Side-chain substitutions in a minibinder against YbeY

The site on the bacterial endoribonuclease YbeY posed a problem of mixed chemistry. Aromatic and aliphatic side chains lay among acidic ones across helices, strands and loops, so a binder had to cover greasy surface while accommodating nearby charges and backbone polar groups.

The target sequence was: MSAILDLQLASDSADIPKQQDMQLWLDTLLSHQQLNKKEITVRIVDEAEIQQLNQQYRGKDKSTNVLSFPFEMPELVMPDGVHMDESISDFLGDIVVCTQVVKLESQQQNKLLAHHWAHMLIHGTLHLLGYDHIEDQDAEEMEGIEIAILQKLGIDDPYQNH

The 89-residue starting binder was: MELIERVLKLLRKIAEYLGPFNVQAKQLSDDKVLAKLFNENGFLLAYVFFEENGDSFYVYMTDFNTNKYYFFKFEDDEIVEKKIFERKR

The two are predicted to dock like this:
């Protein structure tokens, strides 16, 4: 296993994937990205918590599927020869995923629930790794990586209905 | 004094920048600690990374509430250097 998953269950929903499935998805992502031994916290919540987080940190008073909290060190010059070692780079950060939104989206998009969960965890974790989809070029790069990882898991391209 | 206890003392000096918080700290090595800071509702506010280097402590903070990075250098439990950076997006 290449991912160190710290799973925090803050929801009683029956629709939460098994930890071993989440482990497989994250291991597949890290293997694809040629990474090893990265720690990721996944917190699974209900709508109320993610709505409050979204309002507090994004200024949006509504639910969302996933929020990412990357652990980042500035590239700015460290004083007096201080450098980061490998143990700093082993922690990627936290993702917070709302079980009700994931379920609603899977139904609206006619996707298997497990496939949509896999996409959300992969999507959120790529954000922890520094990918984004704000500019068209960056979005194409990030989505291409998502598609490739999902295909290795036997999951269809989530972006194919243009 | 254990490294975690020293870190918690340094966090009190940084608390003036963050407001009230709860802390979960994890020692990563003999000279490194990662702390997660949470607000009164249990929501993640910040990551703070501590590194002991000789007679100094280096502290790197990602503050999600203000969307800023902080760097602090401590000597003798006092802040001797502080830098603040904007986070992208």
């Amino acid at each position: 296993m290449s991912a160190i998953l710290d799973l925090q269950l803050a929801s009683d929903s029956a629709d939460i994937p098994k930890q071993q499935d989440m482990q497989l998805w994250l291991d597949t992502l890290l293997s694809h990205q040629q990474l090893n031994k990265k720690e990721i916290t996944v917190r699974i919540v209900d709508e109320a918590e993610i709505q409050q987080l979204n309002q507090q940190y994004r200024g949006k008073d509504k639910s969302t599927n996933v929020l990412s909290f990357p652990f980042e060190m500035p590239e700015l010059v460290m004083p007096d020869g201080v450098h980061m070692d490998e143990s700093i780079s082993d922690f990627l950060g936290d993702i917070v995923v709302c079980t009700q939104v994931v379920k609603l989206e899977s139904q609206q998009q006619n996707k298997l629930l497990a496939h949509h969960w896999a996409h959300m965890l992969i999507h959120g974790t790529l954000h922890l790794l520094g990918y984004d989809h704000i500019e068209d070029q960056d979005a194409e790069e990030m989505e291409g990586i998502e598609i490739a990882i999902l295909q290795k898991l036997g999951i269809d391209d989530p972006y194919q209905n243009h | 004094m254990e490294l975690i206890e020293r870190v918690l003392k340094l966090l009190r000096k940084i608390a003036e920048y963050l407001g009230p918080f709860n802390v979960q700290a994890k020692q990563l090595s003999d000279d490194k600690v990662l702390a997660k800071l949470f607000n009164e509702n249990g929501f993640l506010l910040a990551y703070v990374f501590f590194e002991e280097n000789g007679d100094s402590f280096y502290v790197y903070m990602t503050d999600f509430n203000t969307n800023k990075y902080y760097f602090f250098k401590f000597e003798d439990d006092e802040i001797v250097e502080k830098k603040i950076f904007e986070r992208k997006r």

All structures and outcomes here were computed, and no affinity was measured. Each mutant was compared with its parent, the best design up to that point.

The first mutant combined T62Q and Y69I, and the predicted call was that binding went up. The binder's Thr62 had hydrogen-bonded to the backbone of target Glu72. The longer Gln62 kept that bond, added one to the backbone of target Pro70, and packed against target Phe71 and Glu72. Ile69 gave up the tyrosine's hydrogen bond to target Glu72 and its packing on Pro74. The glutamine's reach plausibly outweighed that loss, though neither change was tested alone. This mutant became the parent.

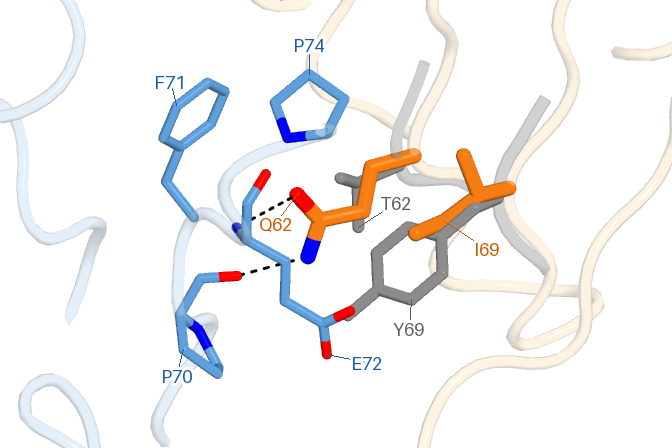
T62Q and Y69I beside target Pro70, Phe71, Glu72 and Pro74, with old side chains gray, new ones orange and target residues blue. The close-ups each come from a single predicted structure, whose polar contacts are dashed; the discussion ignores those that don't recur across predictions.

In the presence of L28I and Q62K, predicted binding appeared diminished. Lys62 formed a salt bridge with target Glu72, but lost the bond to that residue's backbone and the packing on Phe71. Ile28 lost the leucine's contact with target Ile88. An exposed salt bridge competes with water and may have been poor compensation. The parent was kept.

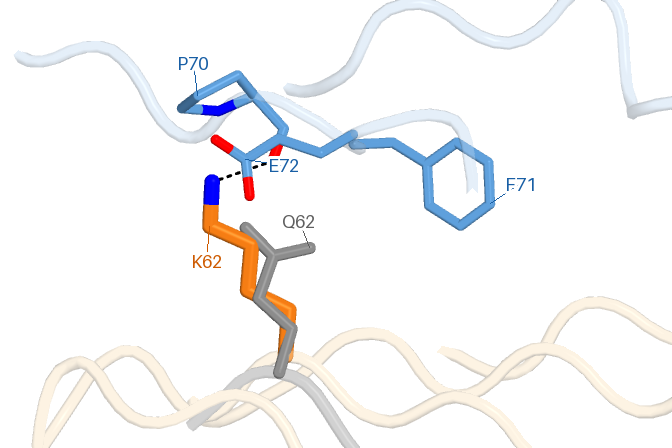
Q62K beside target Pro70, Phe71 and Glu72.

Predicted affinity after K36R, F43N and N53V was reduced. Arg36 reproduced the lysine's contacts with target Thr41, Phe91 and Asp94, and binder position 53 remained peripheral. The clearest loss was in a binder loop, where Phe43 had lain against Glu49, Gln52 and Leu53 of a target helix. The small, polar Asn43 reached only Leu53. None of these substitutions was retained.

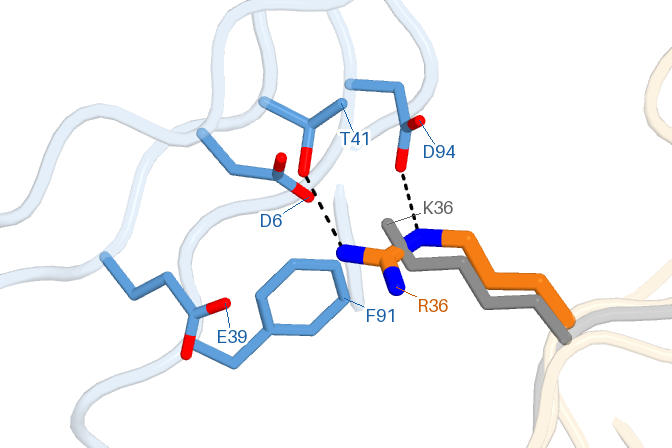
K36R beside target Asp6, Glu39, Thr41, Phe91 and Asp94.

The mutant carrying K32E, F43Q and Q62L was classed as affinity-lowering in the prediction. Glu32 bonded to the backbone of target Asp85 but brought two negative charges together. Gln43 gained a hydrogen bond to target Gln56 while losing the packing on Glu49 and Gln52. Leu62 still touched target Phe71, but its hydrocarbon side chain could not replace the glutamine's backbone bonds. Any of these could have contributed, and the parent stood.

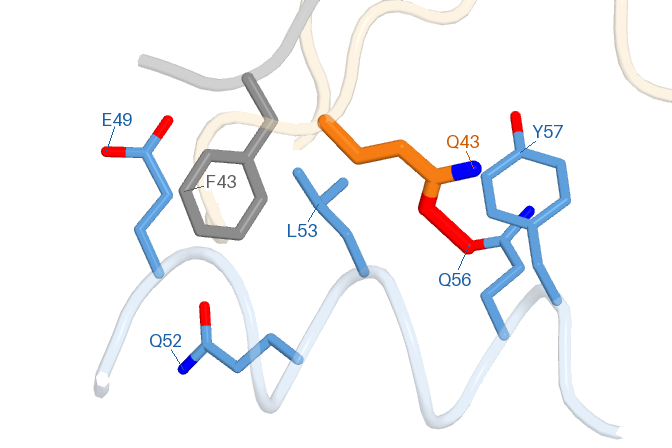
F43Q beside target Glu49, Gln52, Leu53, Gln56 and Tyr57.

For L28V with I69F, modelled binding went up. Val28 preserved the contact with target Ile88. Where Ile69 had only grazed target Glu72, the new phenylalanine packed on both Glu72 and Pro74. Aromatic faces sit well against proline rings, making this restored packing the likelier explanation. Both substitutions were carried forward.

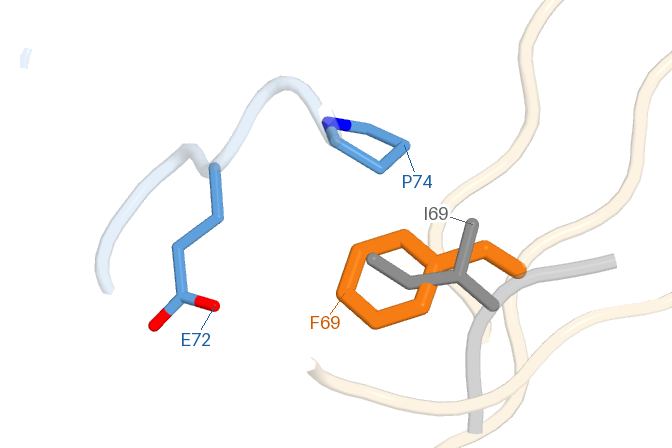
I69F beside target Glu72 and Pro74.

With Q24S, K32M and Y47E, predicted binding appeared sharply diminished. The binder's Tyr47 had packed among target Phe71, Phe91, Gly93 and Asp94, hydrogen-bonding to Asp94 and to the backbone at Phe69 and Asp94. Glu47 lost those bonds and set a negative charge beside Asp94, probably the main harm. The binder shifted, and its Leu44 lost a backbone bond to target Tyr57. Ser24 gave up only a marginal contact, while Met32 added packing on target Ile88. The mutant was discarded.

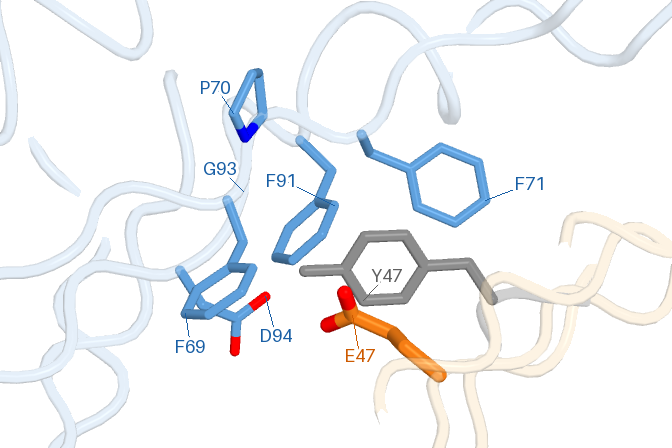
Y47E beside target Phe69, Pro70, Phe71, Phe91, Gly93 and Asp94.

After E51D, Y58Q and K88L, computed affinity was reduced. Binder positions 51 and 88 had scarcely engaged the target, but Tyr58 had rested on target Val82, and Gln58 merely brushed His83. The binder's Tyr60 also traded packing on target Glu72 and Met73 for Met78. Removing the ring at position 58 may have loosened this hydrophobic region. The parent was unchanged.

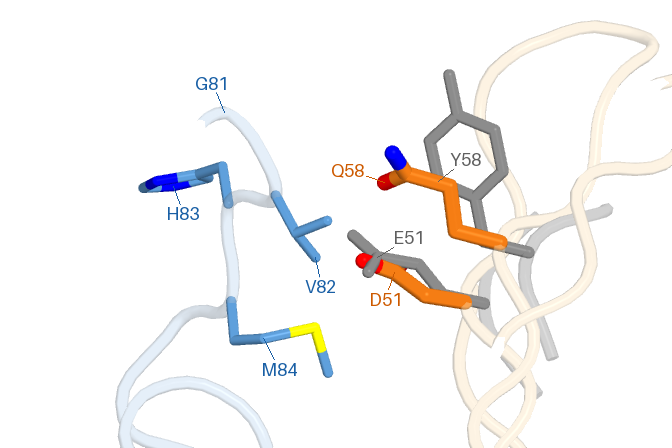
E51D and Y58Q beside target Gly81, Val82, His83 and Met84.

The F49E and F64Y mutant was predicted to be strongly affinity-lowering. No reliable binding arrangement emerged, so only the old contacts offered clues. The binder's Phe49 had packed on target Met84 and Ile88, and its Phe64 on target Tyr57 and Phe69. Burying a carboxylate among hydrocarbons seemed costlier than adding a hydroxyl, but the two effects could not be separated. Neither change was kept.

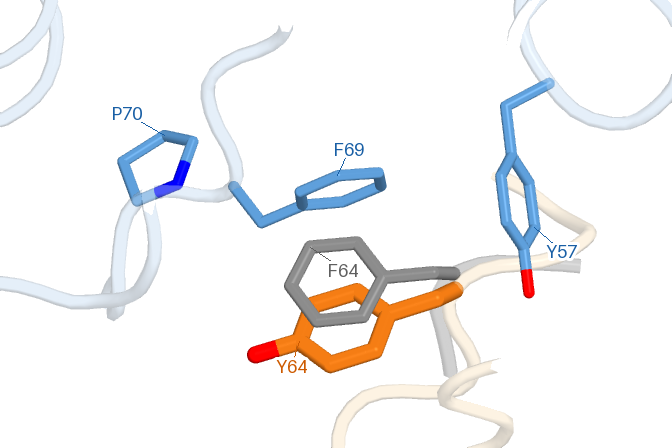
F64Y, laid onto the parent's pose, beside target Tyr57, Phe69 and Pro70.

The call for L34A with F69N was that predicted binding went far down. Ala34 no longer reached target Phe91, which the leucine had covered. Asn69 hydrogen-bonded to target Glu72 but gave up the ring's packing there and on Pro74, and the binder's Tyr60 lost packing on target Glu72 and Met73. Stripping nonpolar surface from two regions probably cost more than new polar bonds returned. The parent remained.

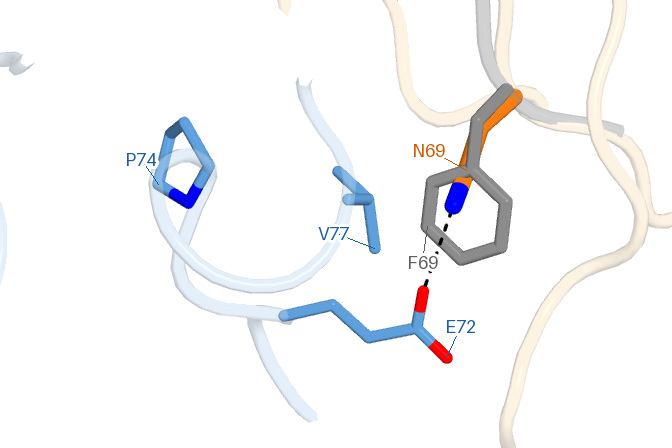
F69N beside target Glu72, Pro74 and Val77.

In the presence of K26R and F69W, modelled binding appeared diminished. Arg26 kept the salt bridge to target Glu39, and Trp69 still packed on target Glu72 and Pro74. The binder's Tyr60, however, lost its packing on those same two residues and its bond to the Glu72 backbone. The bulkier indole may have crowded it away. Both substitutions were dropped.

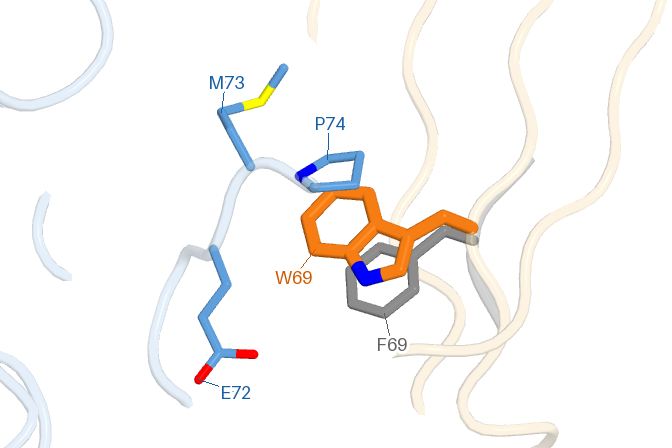
F69W beside target Glu72, Met73 and Pro74.

Predicted affinity after E51L, D55N and Y60M was improved. Met60 surrendered the tyrosine's contacts with target Phe71 and Glu72, stayed on Met73 and Pro74, and reached Leu76. The binder's Tyr58 gained packing on target Met78 and a hydrogen bond to Asp80. Leu51 lightly touched a largely nonpolar target patch, and Asn55 made no lasting contact. A flexible methionine may have let the target loop settle, while removing two acids may have suited this acidic surface. All three substitutions entered the new parent.

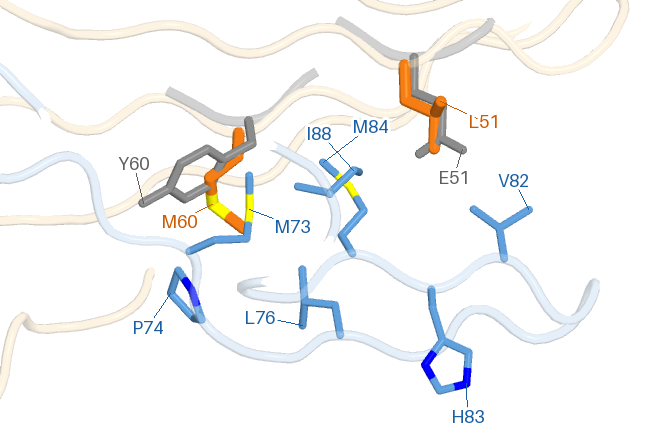
Y60M and E51L beside target Met73, Pro74, Leu76, Val82, His83, Met84 and Ile88.

The F49R and N53Q mutant was rated strongly affinity-lowering in the model. Arg49 still lay against target Phe71, Met73 and Ile88 and added a bond to the Glu72 backbone, while Gln53 bonded to the backbone of target Gly81. The binder's Tyr47, Tyr58 and Phe71 each lost some packing, but the contacts hardly explained so large a drop. As with glutamate at position 49, the cost of burying a charge was a reasonable suspect. The mutant was set aside.

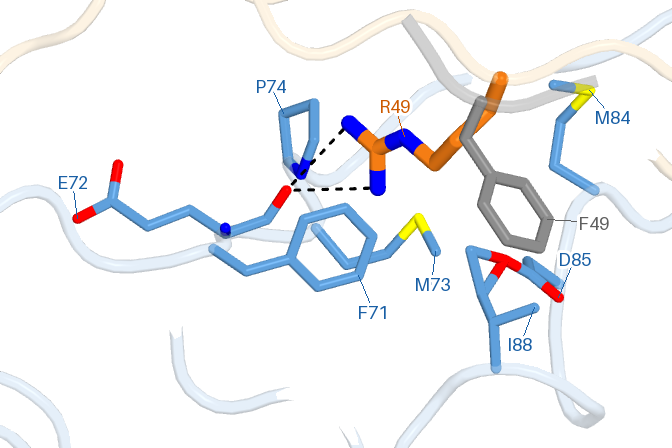
F49R beside target Phe71, Glu72, Met73, Pro74, Met84, Asp85 and Ile88.

For F43N with Y58N, predicted binding went down. Asn43 again held only target Leu53. Asn58 kept target Met84 but lost Met78, Val82 and the hydrogen bond to Asp80. At both positions a small amide seemed unable to span the surface that a ring had covered, so the parent was retained.

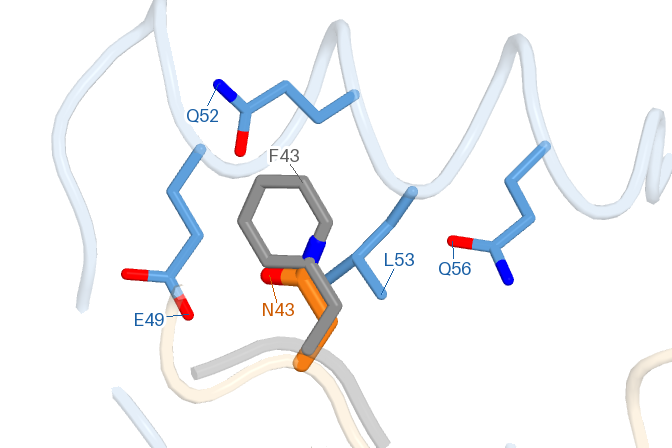
F43N beside target Glu49, Gln52, Leu53 and Gln56.

With L44F and F85Q, computed binding appeared essentially unaffected. Phe44 kept its backbone bond to target Tyr57, an interaction that needs no particular side chain, and still packed on target Phe69, though no longer on Asp94. Gln85 only skimmed target Leu76, where the phenylalanine had packed. Both positions seemed to allow some latitude, but the parent was not displaced.

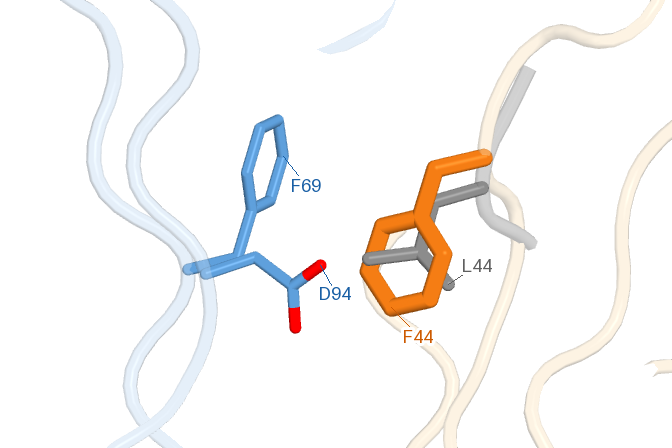
L44F beside target Phe69 and Asp94.

Predicted affinity after K32E, L44F and S56D was greatly reduced, and the complex could not be modelled with confidence. The binder's Lys32 had packed on target Ile88, while Ser56 had no stable contact. Because L44F had just been tolerated, suspicion fell on the two added acids, particularly as Glu32 had earlier sat close to target Asp85. Nothing was carried forward.

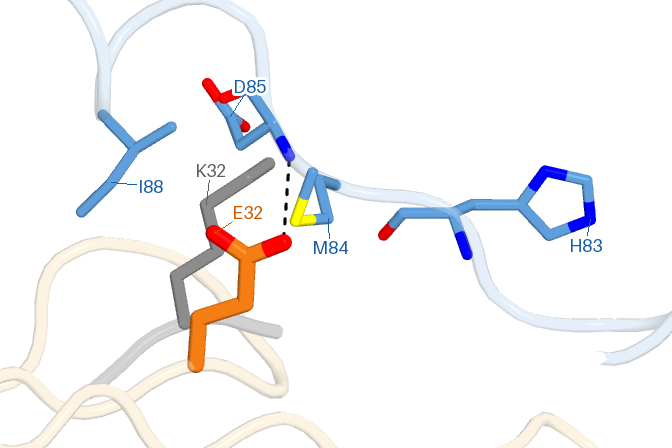
K32E beside target His83, Met84, Asp85 and Ile88.

The N39S and M60F mutant was predicted to be affinity-lowering. Neither residue at binder position 39 engaged the target steadily. Phe60 kept target Met73 and Leu76 and gained Met78 and Met84, but lost Pro74. The contacts alone did not account for the decline, although a rigid ring may have fitted less well than methionine, consistent with the earlier replacement of tyrosine. The parent stayed.

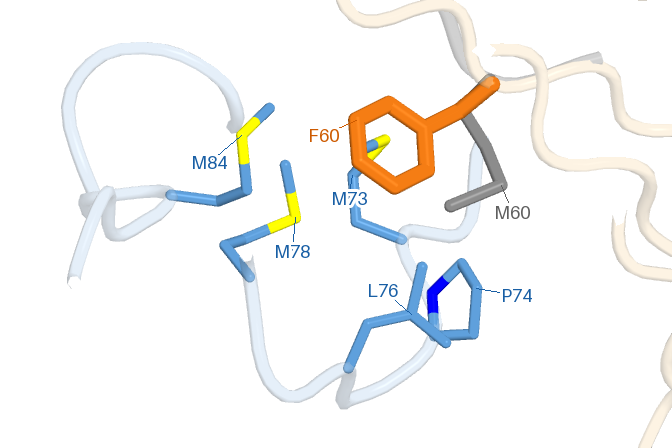
M60F beside target Met73, Pro74, Leu76, Met78 and Met84.

The best design overall therefore carried L28V, E51L, D55N, Y60M, T62Q and Y69F. It had a confidently modelled interface and was predicted to bind far better than the starting binder.

Its sequence was: MELIERVLKLLRKIAEYLGPFNVQAKQVSDDKVLAKLFNENGFLLAYVFFLENGNSFYVMMQDFNTNKFYFFKFEDDEIVEKKIFERKR

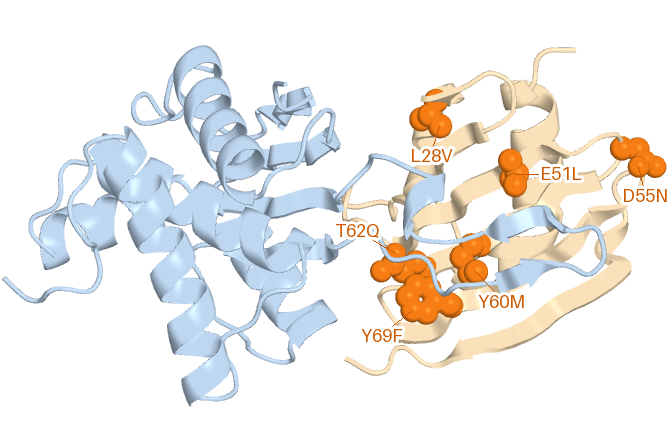
The whole final complex, with the target pale blue, the binder pale orange and side chains that differ from the start as orange spheres.

Since substitutions always came in groups, preferences at single positions remained inferences. The predictions favored a binder core of Tyr47, bonding to target Asp94 and the nearby backbone, with Phe49 and Leu34 covering the hydrophobic surface around target Phe71, Ile88 and Phe91. They favored aromatic rings at binder position 43, against the target helix, and at 58, against target Met78 and Val82. Along the target stretch from Pro70 to Leu76, they preferred a binder with glutamine at 62 for backbone bonds, flexible methionine at 60 and phenylalanine at 69. The binder's Lys26, Lys36, Arg87 and Arg89 paired with target Glu39, Asp94, Glu72 and Asp132, respectively.

The predictions disfavored acids at binder positions 32 and 47, near the target's aspartates, either charge at 49, and tryptophan at 69. They also disfavored replacing well-packed rings with small polar side chains, even when the exchange brought a new hydrogen bond.